# Fitting a nanobody to a helical face of ribonuclease VapC

This site on ribonuclease VapC mixes hydrophobic side chains with charged and polar ones on a largely helical surface. A binder must cover the oily parts while leaving the polar groups either solvated or paired. All structures and outcomes here come from computation, not measurement.

Target: MKYLLDTNICVYWRKGNDHIEQKILSGGIDNILVSFITASELYYGAYKSERVDENLAMIRNLIDHINVIESDDAISEAFGKLKASLEKAGMIIDDADLFIAACALVHGLTVVTNNTKHFKRIEDLKLDNWI

Starting nanobody: QVQLVETGGGLVQAGGSLRLSCAASGRTSRLFAMAWFRQAPGTEREFVALITSDGSTNYADSVKGRFVISRDNDKNMAYLQMNSLKSEDTAIYYCGARLFEFGSDYTRASSIHYWGQGTQVTVSS

Predicted structure:
């Protein structure tokens, strides 16, 4: 089973959450992924921080050893379909979360998040919560 | 996957020295930390020393001033220079690798992602 971590889960992991660490070990490191959106948000956090160089080094280390899902045409189409469908239903979900969901749907991944209420609105999305 | 192979163990007189080596292979690009742990019979693995990719080090109090960890990032090697050896240093010494800087408290065995098979160090009186 392959897992796509959302940005908040990565933040908890960075802060030393032991439960997340053990789930990553038991699932196998090769089965743990982040999206390009999460990578972008982690770099943003590093650049706005008080310790930019330290935090950049930490993010670069993560990117070297974790699988990153990049954008492509299939993900772009999935995003557009999700956003239009949710807007027609009167549901507003942040674009970053929609890109993460699109990555997961295209690649058959389980999204790991502590905010399952928002992601549950997305049909066929597999969810887990490691908090 | 990271594979770790320890060398340099053996029998040594108290007060003597040994140098352990650990070779890492596989997915070793920007590996965050390499560490040494040890285990005597009937005990849990005990932290000895850790070195990060930027050269920062951490030592167990029981080995401070006697052991020196070093690392060659280009060769994916870690070394443990053990001086002034004591009988209580007798153990199997394990090389460990930690991939990610994410997380905290890297001195616990549960924080190590990959282990070597270990090398025996025996200190005789």
């Amino acid at each position: 089973m392959k897992y796509l971590l959302d940005t908040n889960i990565c933040v908890y992991w960075r802060k030393g959450n032991d439960h997340i660490e053990q789930k990553i070990l038991s699932g196998g490191i090769d089965n743990i992924l982040v999206s390009f959106i999460t990578a972008s948000e982690l770099y943003y956090g590093a650049y706005k921080s008080e310790r930019v160089d330290e935090n950049l080094a930490m993010i670069r280390n993560l990117i070297d050893h974790i699988n990153v899902i990049e954008s492509d045409d299939a993900i772009s189409e999935a995003f557009g379909k999700l956003k239009a469908s949710l807007e027609k239903a009167g549901m507003i979900i942040d674009d970053a979360d929609l890109f993460i969901a699109a990555c997961a749907l295209v690649h058959g991944l389980t999204v790991v998040t502590n905010n399952t209420k928002h992601f549950k609105r997305i049909e066929d999305l597999k969810l887990d919560n490691w908090i | 996957q990271v594979q770790l192979v320890e060398t340099g163990g053996g029998l040594v007189q108290a007060g003597g020295s040994l140098r352990l080596s650990c070779a890492a292979s596989g997915r070793t690009s920007r590996l965050f930390a390499m560490a040494w742990f040890r285990q005597a019979p009937g005990t849990e693995r005990e932290f000895v020393a850790l070195i990060t990719s930027d050269g920062s080090t951490n030592y167990a109090d029981s080995v401070k001033g006697r052991f020196v960890i070093s690392r060659d990032n280009d060769k994916n090697m870690a070394y443990l220079q053990m001086n002034s050896l004591k009988s209580e240093d007798t153990a199997i010494y394990y090389c460990g690798a930690r991939l990610f800087e994410f997380g905290s408290d890297y001195t616990r065995a549960s924080s190590i992602h990959y282990w070597g098979q270990g090398t025996q160090v025996t200190v005789s009186s």

Residues are numbered sequentially along each chain, without an antibody scheme. Mutations are always in the binder, and each trial starts from the running best.

## Trial 1

F102M replaces a CDR3 phenylalanine that lies against target C10, W13, R14, M58, I59 and L62. The variant is predicted to outperform the starting design and is carried forward. Methionine still reaches target W13, R14, M58 and L62, so a flexible chain may fit more comfortably than the ring despite touching less.

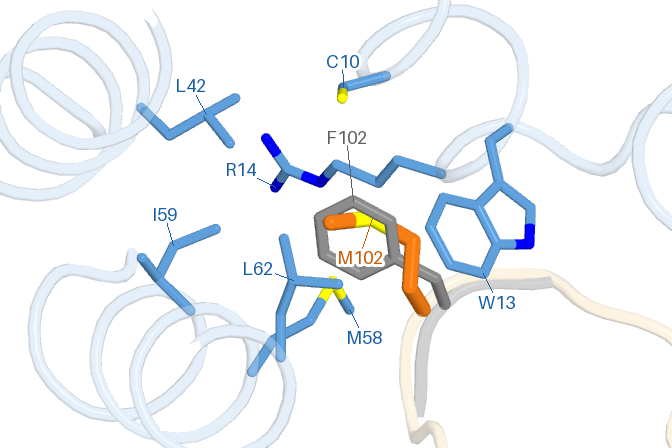
F102M near target W13, R14, M58 and L62, with the old side chain gray, the new one orange and target residues blue. Throughout, dashed lines are the polar contacts of just the one model drawn; the text goes by what most predictions agree on, which may be fewer bonds.

## Trial 2

R30Q, G103Q and S104A come together. In CDR1, R30 forms a salt bridge with target D64 and backbone hydrogen bonds to N61 and H65. In CDR3, G103 pairs backbone to backbone with target W13, while S104 grazes target K15, G16 and E21. Predicted binding moves sharply downward. No reliable pose emerges, so the loss cannot be assigned to one mutation.

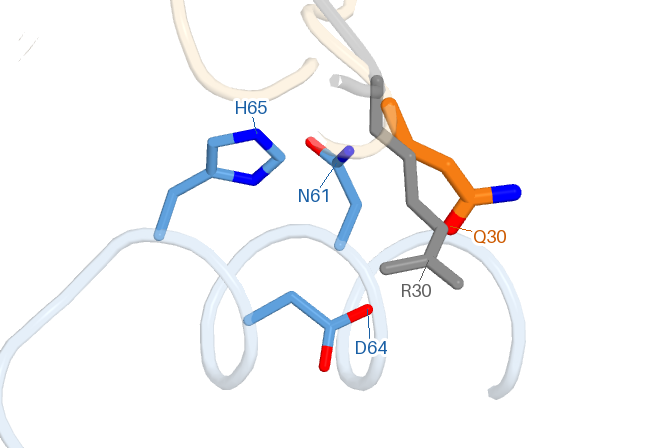
R30Q beside target N61, D64 and H65.

## Trial 3

S104V alone changes the serine that skims target K15, G16 and E21. Modelled binding deteriorates greatly, and the binder has no dependable placement. A branched side chain may be hard to accommodate in the loop as it now stands.

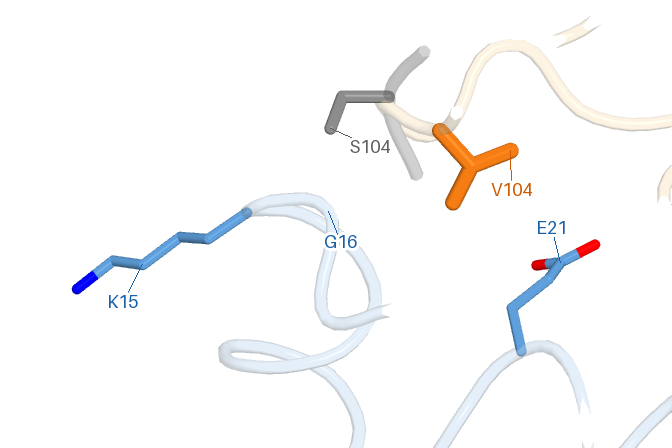
S104V near target K15, G16 and E21.

## Trial 4

S29Y, F32I and G103I alter a serine whose backbone bonds to target H65, a phenylalanine brushing target N61, and the glycine paired with target W13. With these introduced, predicted binding is greatly weakened. The pose is uncertain, leaving no contacts to explain why.

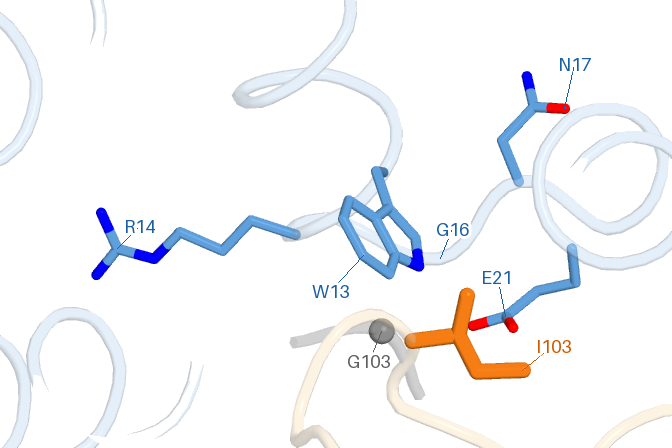
G103I laid onto the earlier pose, near target W13, R14 and E21.

## Trial 5

E101G accompanies G103Q. Binder E101 rests on target M58 and N61, with a backbone bond to the latter, and G103 pairs with target W13. The computed interface is far worse than that of the running best, with no trustworthy pose. Moving a glycine from one position to another may change the loop's preferred shape.

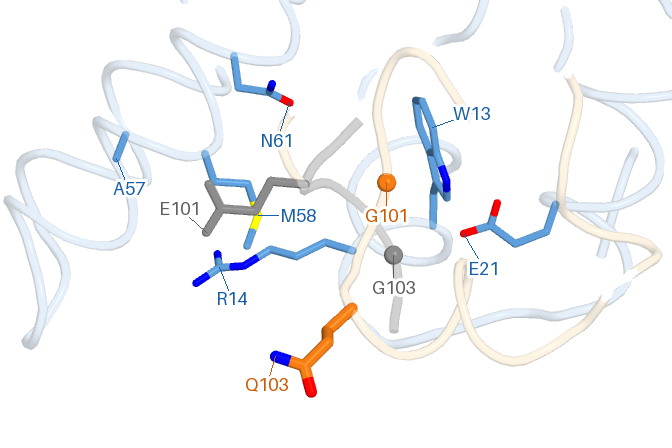
E101G and G103Q laid onto the earlier pose, near target W13, R14, M58 and N61.

## Trial 6

M102F, G103L and R108K affect the methionine against target W13, R14, M58 and L62, the neighboring glycine, and an arginine salt-bridged to target D18. They render the binder much less sticky in the prediction. No clear pose results, and although the first mutation undoes trial 1, any of the three could contribute.

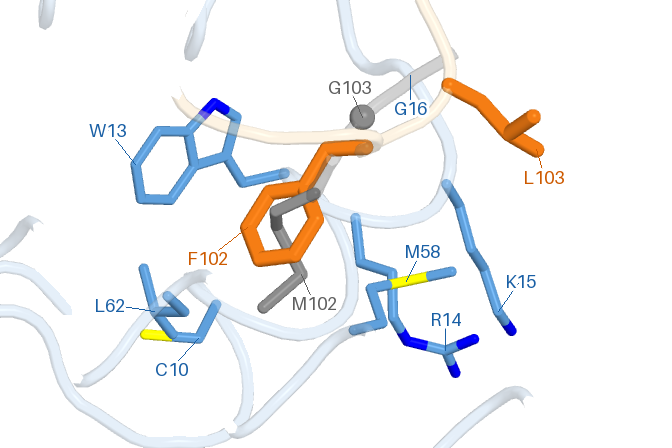
M102F and G103L near target W13, R14, M58 and L62.

## Trial 7

R30T removes the arginine that lies along target D64 and pairs with its charge. The variant is predicted to underperform the running best by a wide margin, and its placement is unresolved. Threonine is short and neutral, so losing the salt bridge is a plausible cause.

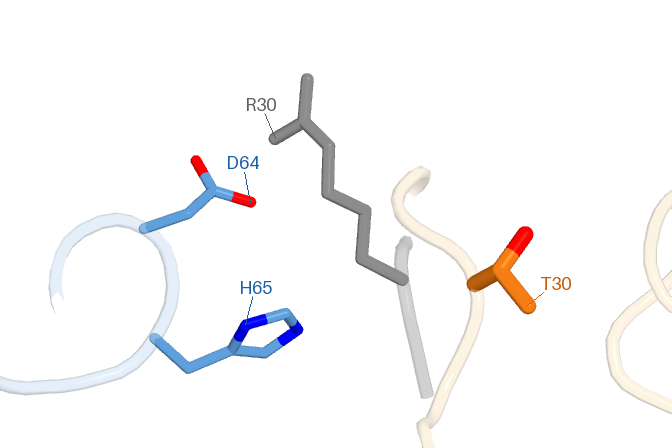
R30T beside target D64 and H65.

## Trial 8

R30T and R108K replace the arginines paired with target D64 and D18, respectively. Computed binding falls steeply. Binder T30 keeps only a backbone bond to target H65, and K108 scarcely reaches target D18. New contacts elsewhere, including binder Y114 on target I29, apparently cannot make up for the missing salt bridges.

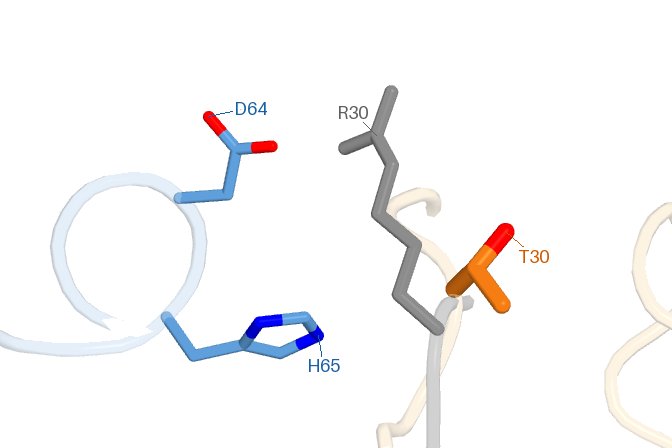
R30T near target D64 and H65.

## Trial 9

F100Y and G103Y change a ring nestled among target W13, I29, L62 and H65, and the glycine bonded to target W13. Predicted binding deteriorates. Binder Y100 hydrogen-bonds to target W13 and E21 but leaves its other partners, while Y103 loses the backbone bond. The hydroxyl at position 100 may draw the ring from its hydrophobic seat, though neither mutation is isolated.

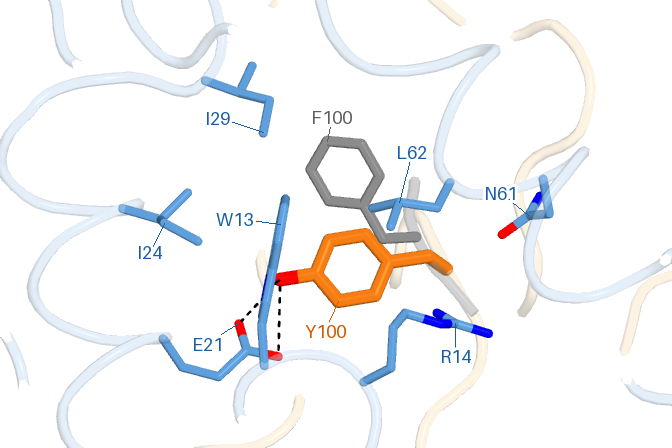
F100Y among target W13, E21, I29 and L62.

## Trial 10

R30K, L99M and G103S alter the partner of target D64, a leucine against target I29 and H65, and the glycine paired with target W13. When they enter the running best, expected binding is severely weakened. Lysine keeps the positive charge, but without a credible pose the cause remains open.

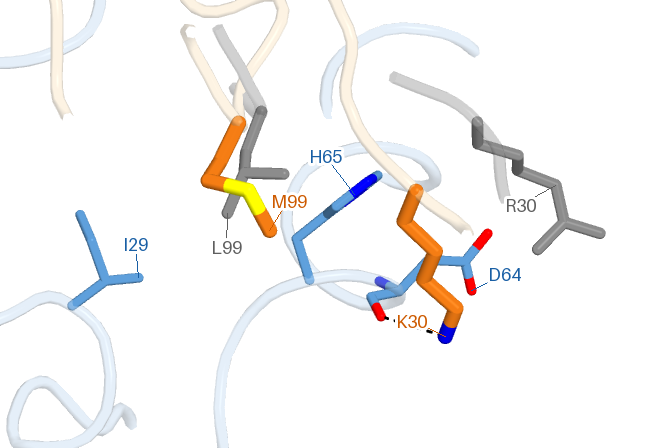
R30K and L99M near target I29, D64 and H65.

## Trial 11

S29K, D54S and E101G span all three CDRs. Binder S29 bonds through its backbone to target H65, D54 has no lasting contact, and E101 rests on target M58 and N61. The predicted interface is better than that of the running best, and all three mutations are kept.

Binder K29 only grazes target D64 and H65, S54 still makes no steady contact, and G101 retains the backbone bond to target N61. Elsewhere, binder L99 gains a backbone bond to target H65, and binder H113 a hydrogen bond to target E21. Removing a carboxylate beside target M58 may help, but E101G also appears in trial 5, so context probably matters.

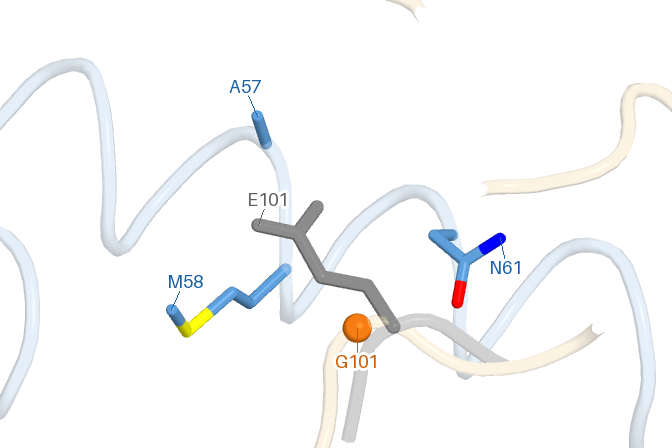
E101G beside target A57, M58 and N61.

## Trial 12

M102V, G103Q and S104V rewrite consecutive CDR3 residues. At this stage, M102 touches target C10, W13, R14 and L62, G103 pairs with target W13, and S104 skims target R14, K15 and G16. The mutations make the modelled binder stickier and are carried forward.

Binder V102 keeps target W13 and R14. Binder Q103 shifts the backbone pairing to target R14 and leans on K15, while V104 covers target G16. The salt bridge from binder R108 to target D18 is lost. S104V is harmful alone, and G103Q appears in two poor combinations, so the smaller residue at 102 may permit a loop arrangement that suits both.

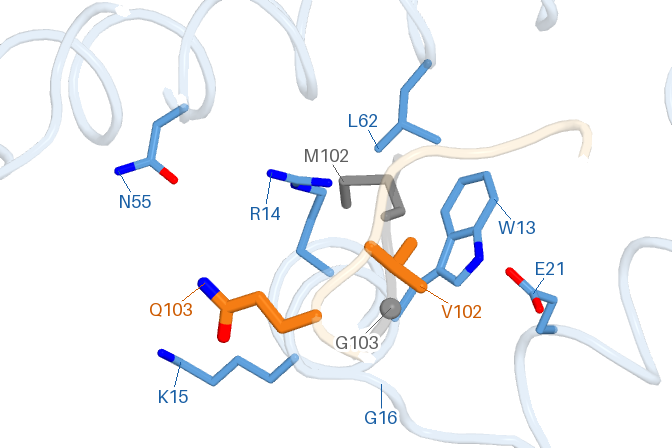
M102V and G103Q near target W13, R14, K15 and G16.

## Trial 13

V102W enlarges the valine resting on target W13 and R14. The variant is predicted to fall far short of the running best. Tryptophan additionally reaches target M58 and L62, while binder R27 loses target I29 and binder F32 loses target M58. The bulky ring may gain its contacts by displacing other parts of the binder.

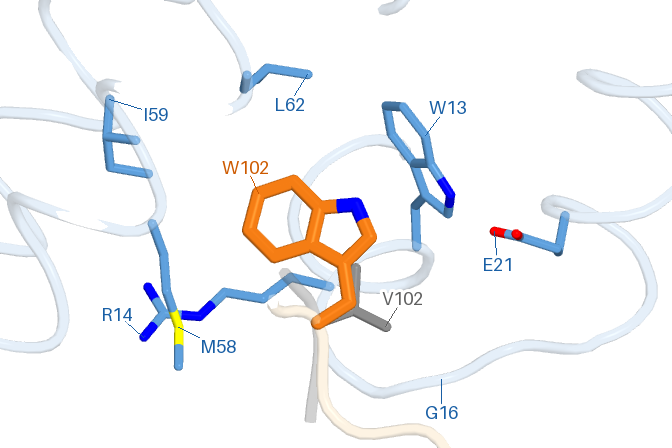
V102W among target W13, R14, M58 and L62.

## Trial 14

F100S, Q103D and H113K come together. Binder F100 sits among target W13, E21, I24, I29, L62 and H65; Q103 engages target R14 and K15; and H113 touches target E21 and L25. Predicted binding drops sharply, with no settled pose. Stripping out the well-surrounded ring is a plausible cause, though the charge changes may also matter.

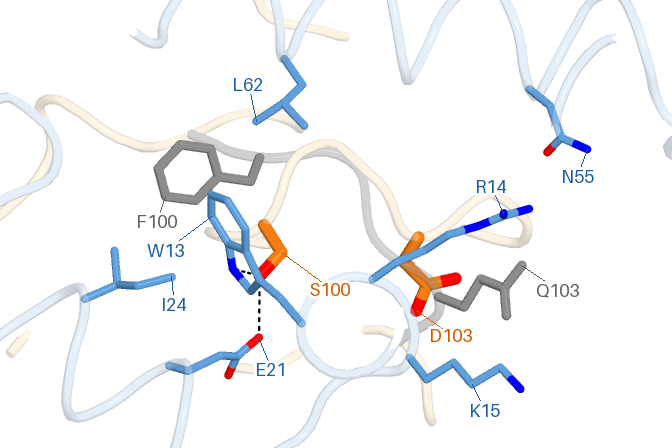
F100S and Q103D near target W13, R14, K15 and L62.

## Trial 15

Q103E and Y114W change the glutamine against target R14 and K15 and a tyrosine in slight contact with target I29. Computed binding worsens greatly. An acid might seem suited to those basic neighbors, but no reliable pose is available to show which mutation costs more.

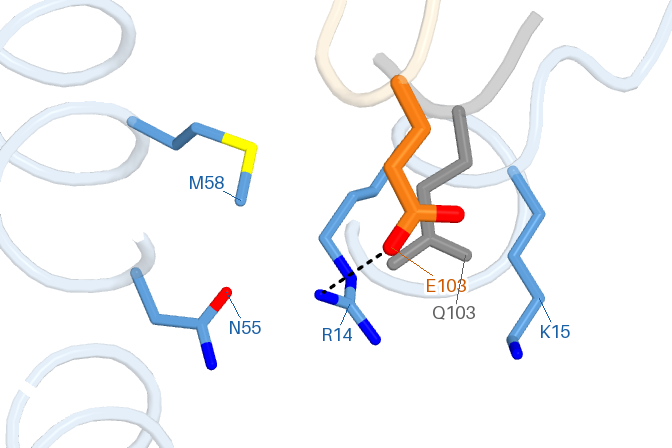
Q103E near target R14, K15, N55 and M58.

## Trial 16

G101M and H113N replace the glycine whose backbone bonds to target N61 and the histidine that bonds to target E21 and touches L25. When they are introduced, predicted binding improves, and both are kept. Binder M101 retains the backbone bond and covers target A57, M58 and N61, while N113 preserves the histidine's contacts. Uncharged packing at 101 is an attractive explanation, although the two mutations are not separated.

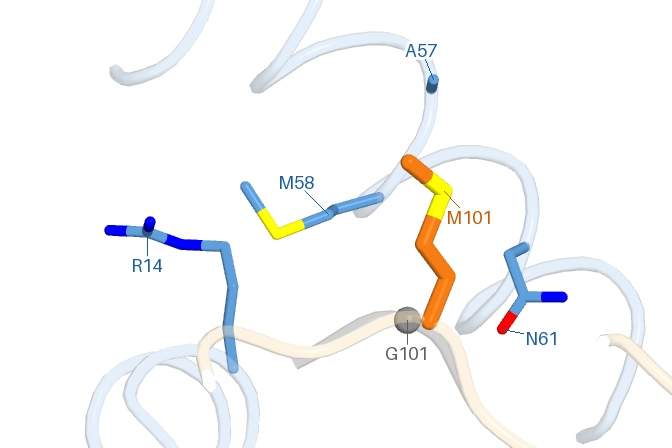
G101M beside target A57, M58 and N61.

## Trial 17

M101G, V102F and N113H reverse the previous trial and put a ring at 102. The outgoing methionine covers target A57, M58 and N61, the valine target W13 and R14, and the asparagine target E21 and L25. The modelled interface is far worse than that of the running best. Binder F102 adds target C10, M58 and L62, but the packing at 101 disappears and binder F100 loses target E21 and L25. Both the reversions and the bulk at 102 may contribute.

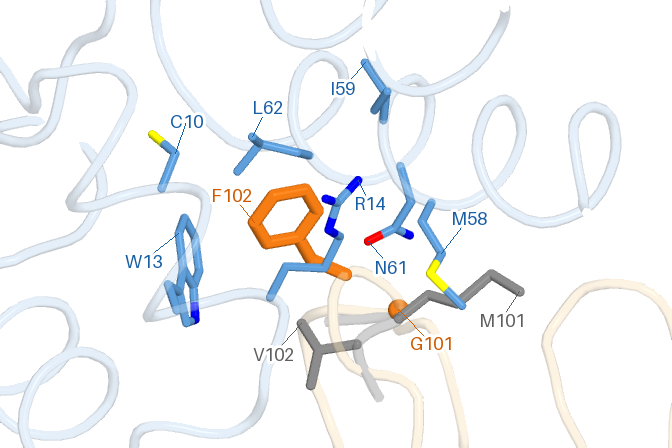
V102F and M101G near target W13, R14, M58, N61 and L62.

## What the target wants

The overall best is the design from trial 16, predicted to bind far better than the start. It carries S29K, D54S, E101M, F102V, G103Q, S104V and H113N.

Final nanobody: QVQLVETGGGLVQAGGSLRLSCAASGRTKRLFAMAWFRQAPGTEREFVALITSSGSTNYADSVKGRFVISRDNDKNMAYLQMNSLKSEDTAIYYCGARLFMVQVDYTRASSINYWGQGTQVTVSS

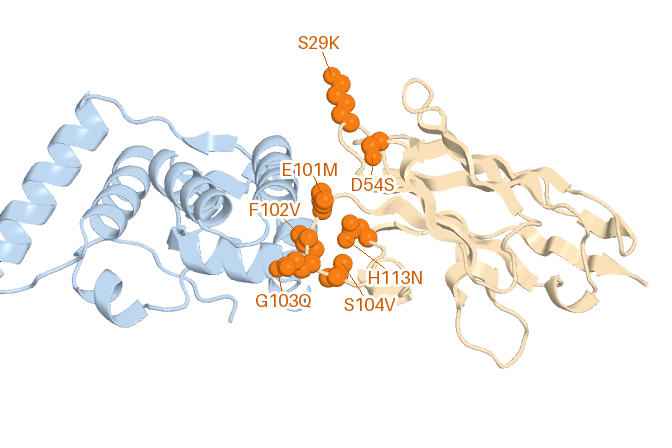
The final complex, with the target pale blue, the binder pale orange and side chains that differ from the start as orange spheres.

The predictions favor an interface carried mainly by CDR3. Phenylalanine at 100 sits among target W13, I29, L62 and H65, and methionine at 101 covers target A57, M58 and N61. A compact valine at 102, glutamine at 103 and valine at 104 work as a set along target W13 to G16. Arginine at 98 and a hydrogen-bonding residue at 113 satisfy target E21. In CDR1, arginine at 27 pairs with target D30, and arginine at 30 engages target D64 and H65.

The predictions disfavor aromatic bulk at 102, even where it adds contacts, as well as threonine at 30 and valine at 104 without the neighboring changes. Polar replacements at 100 and acids at 103 also look unfavorable, though they appear only alongside other mutations.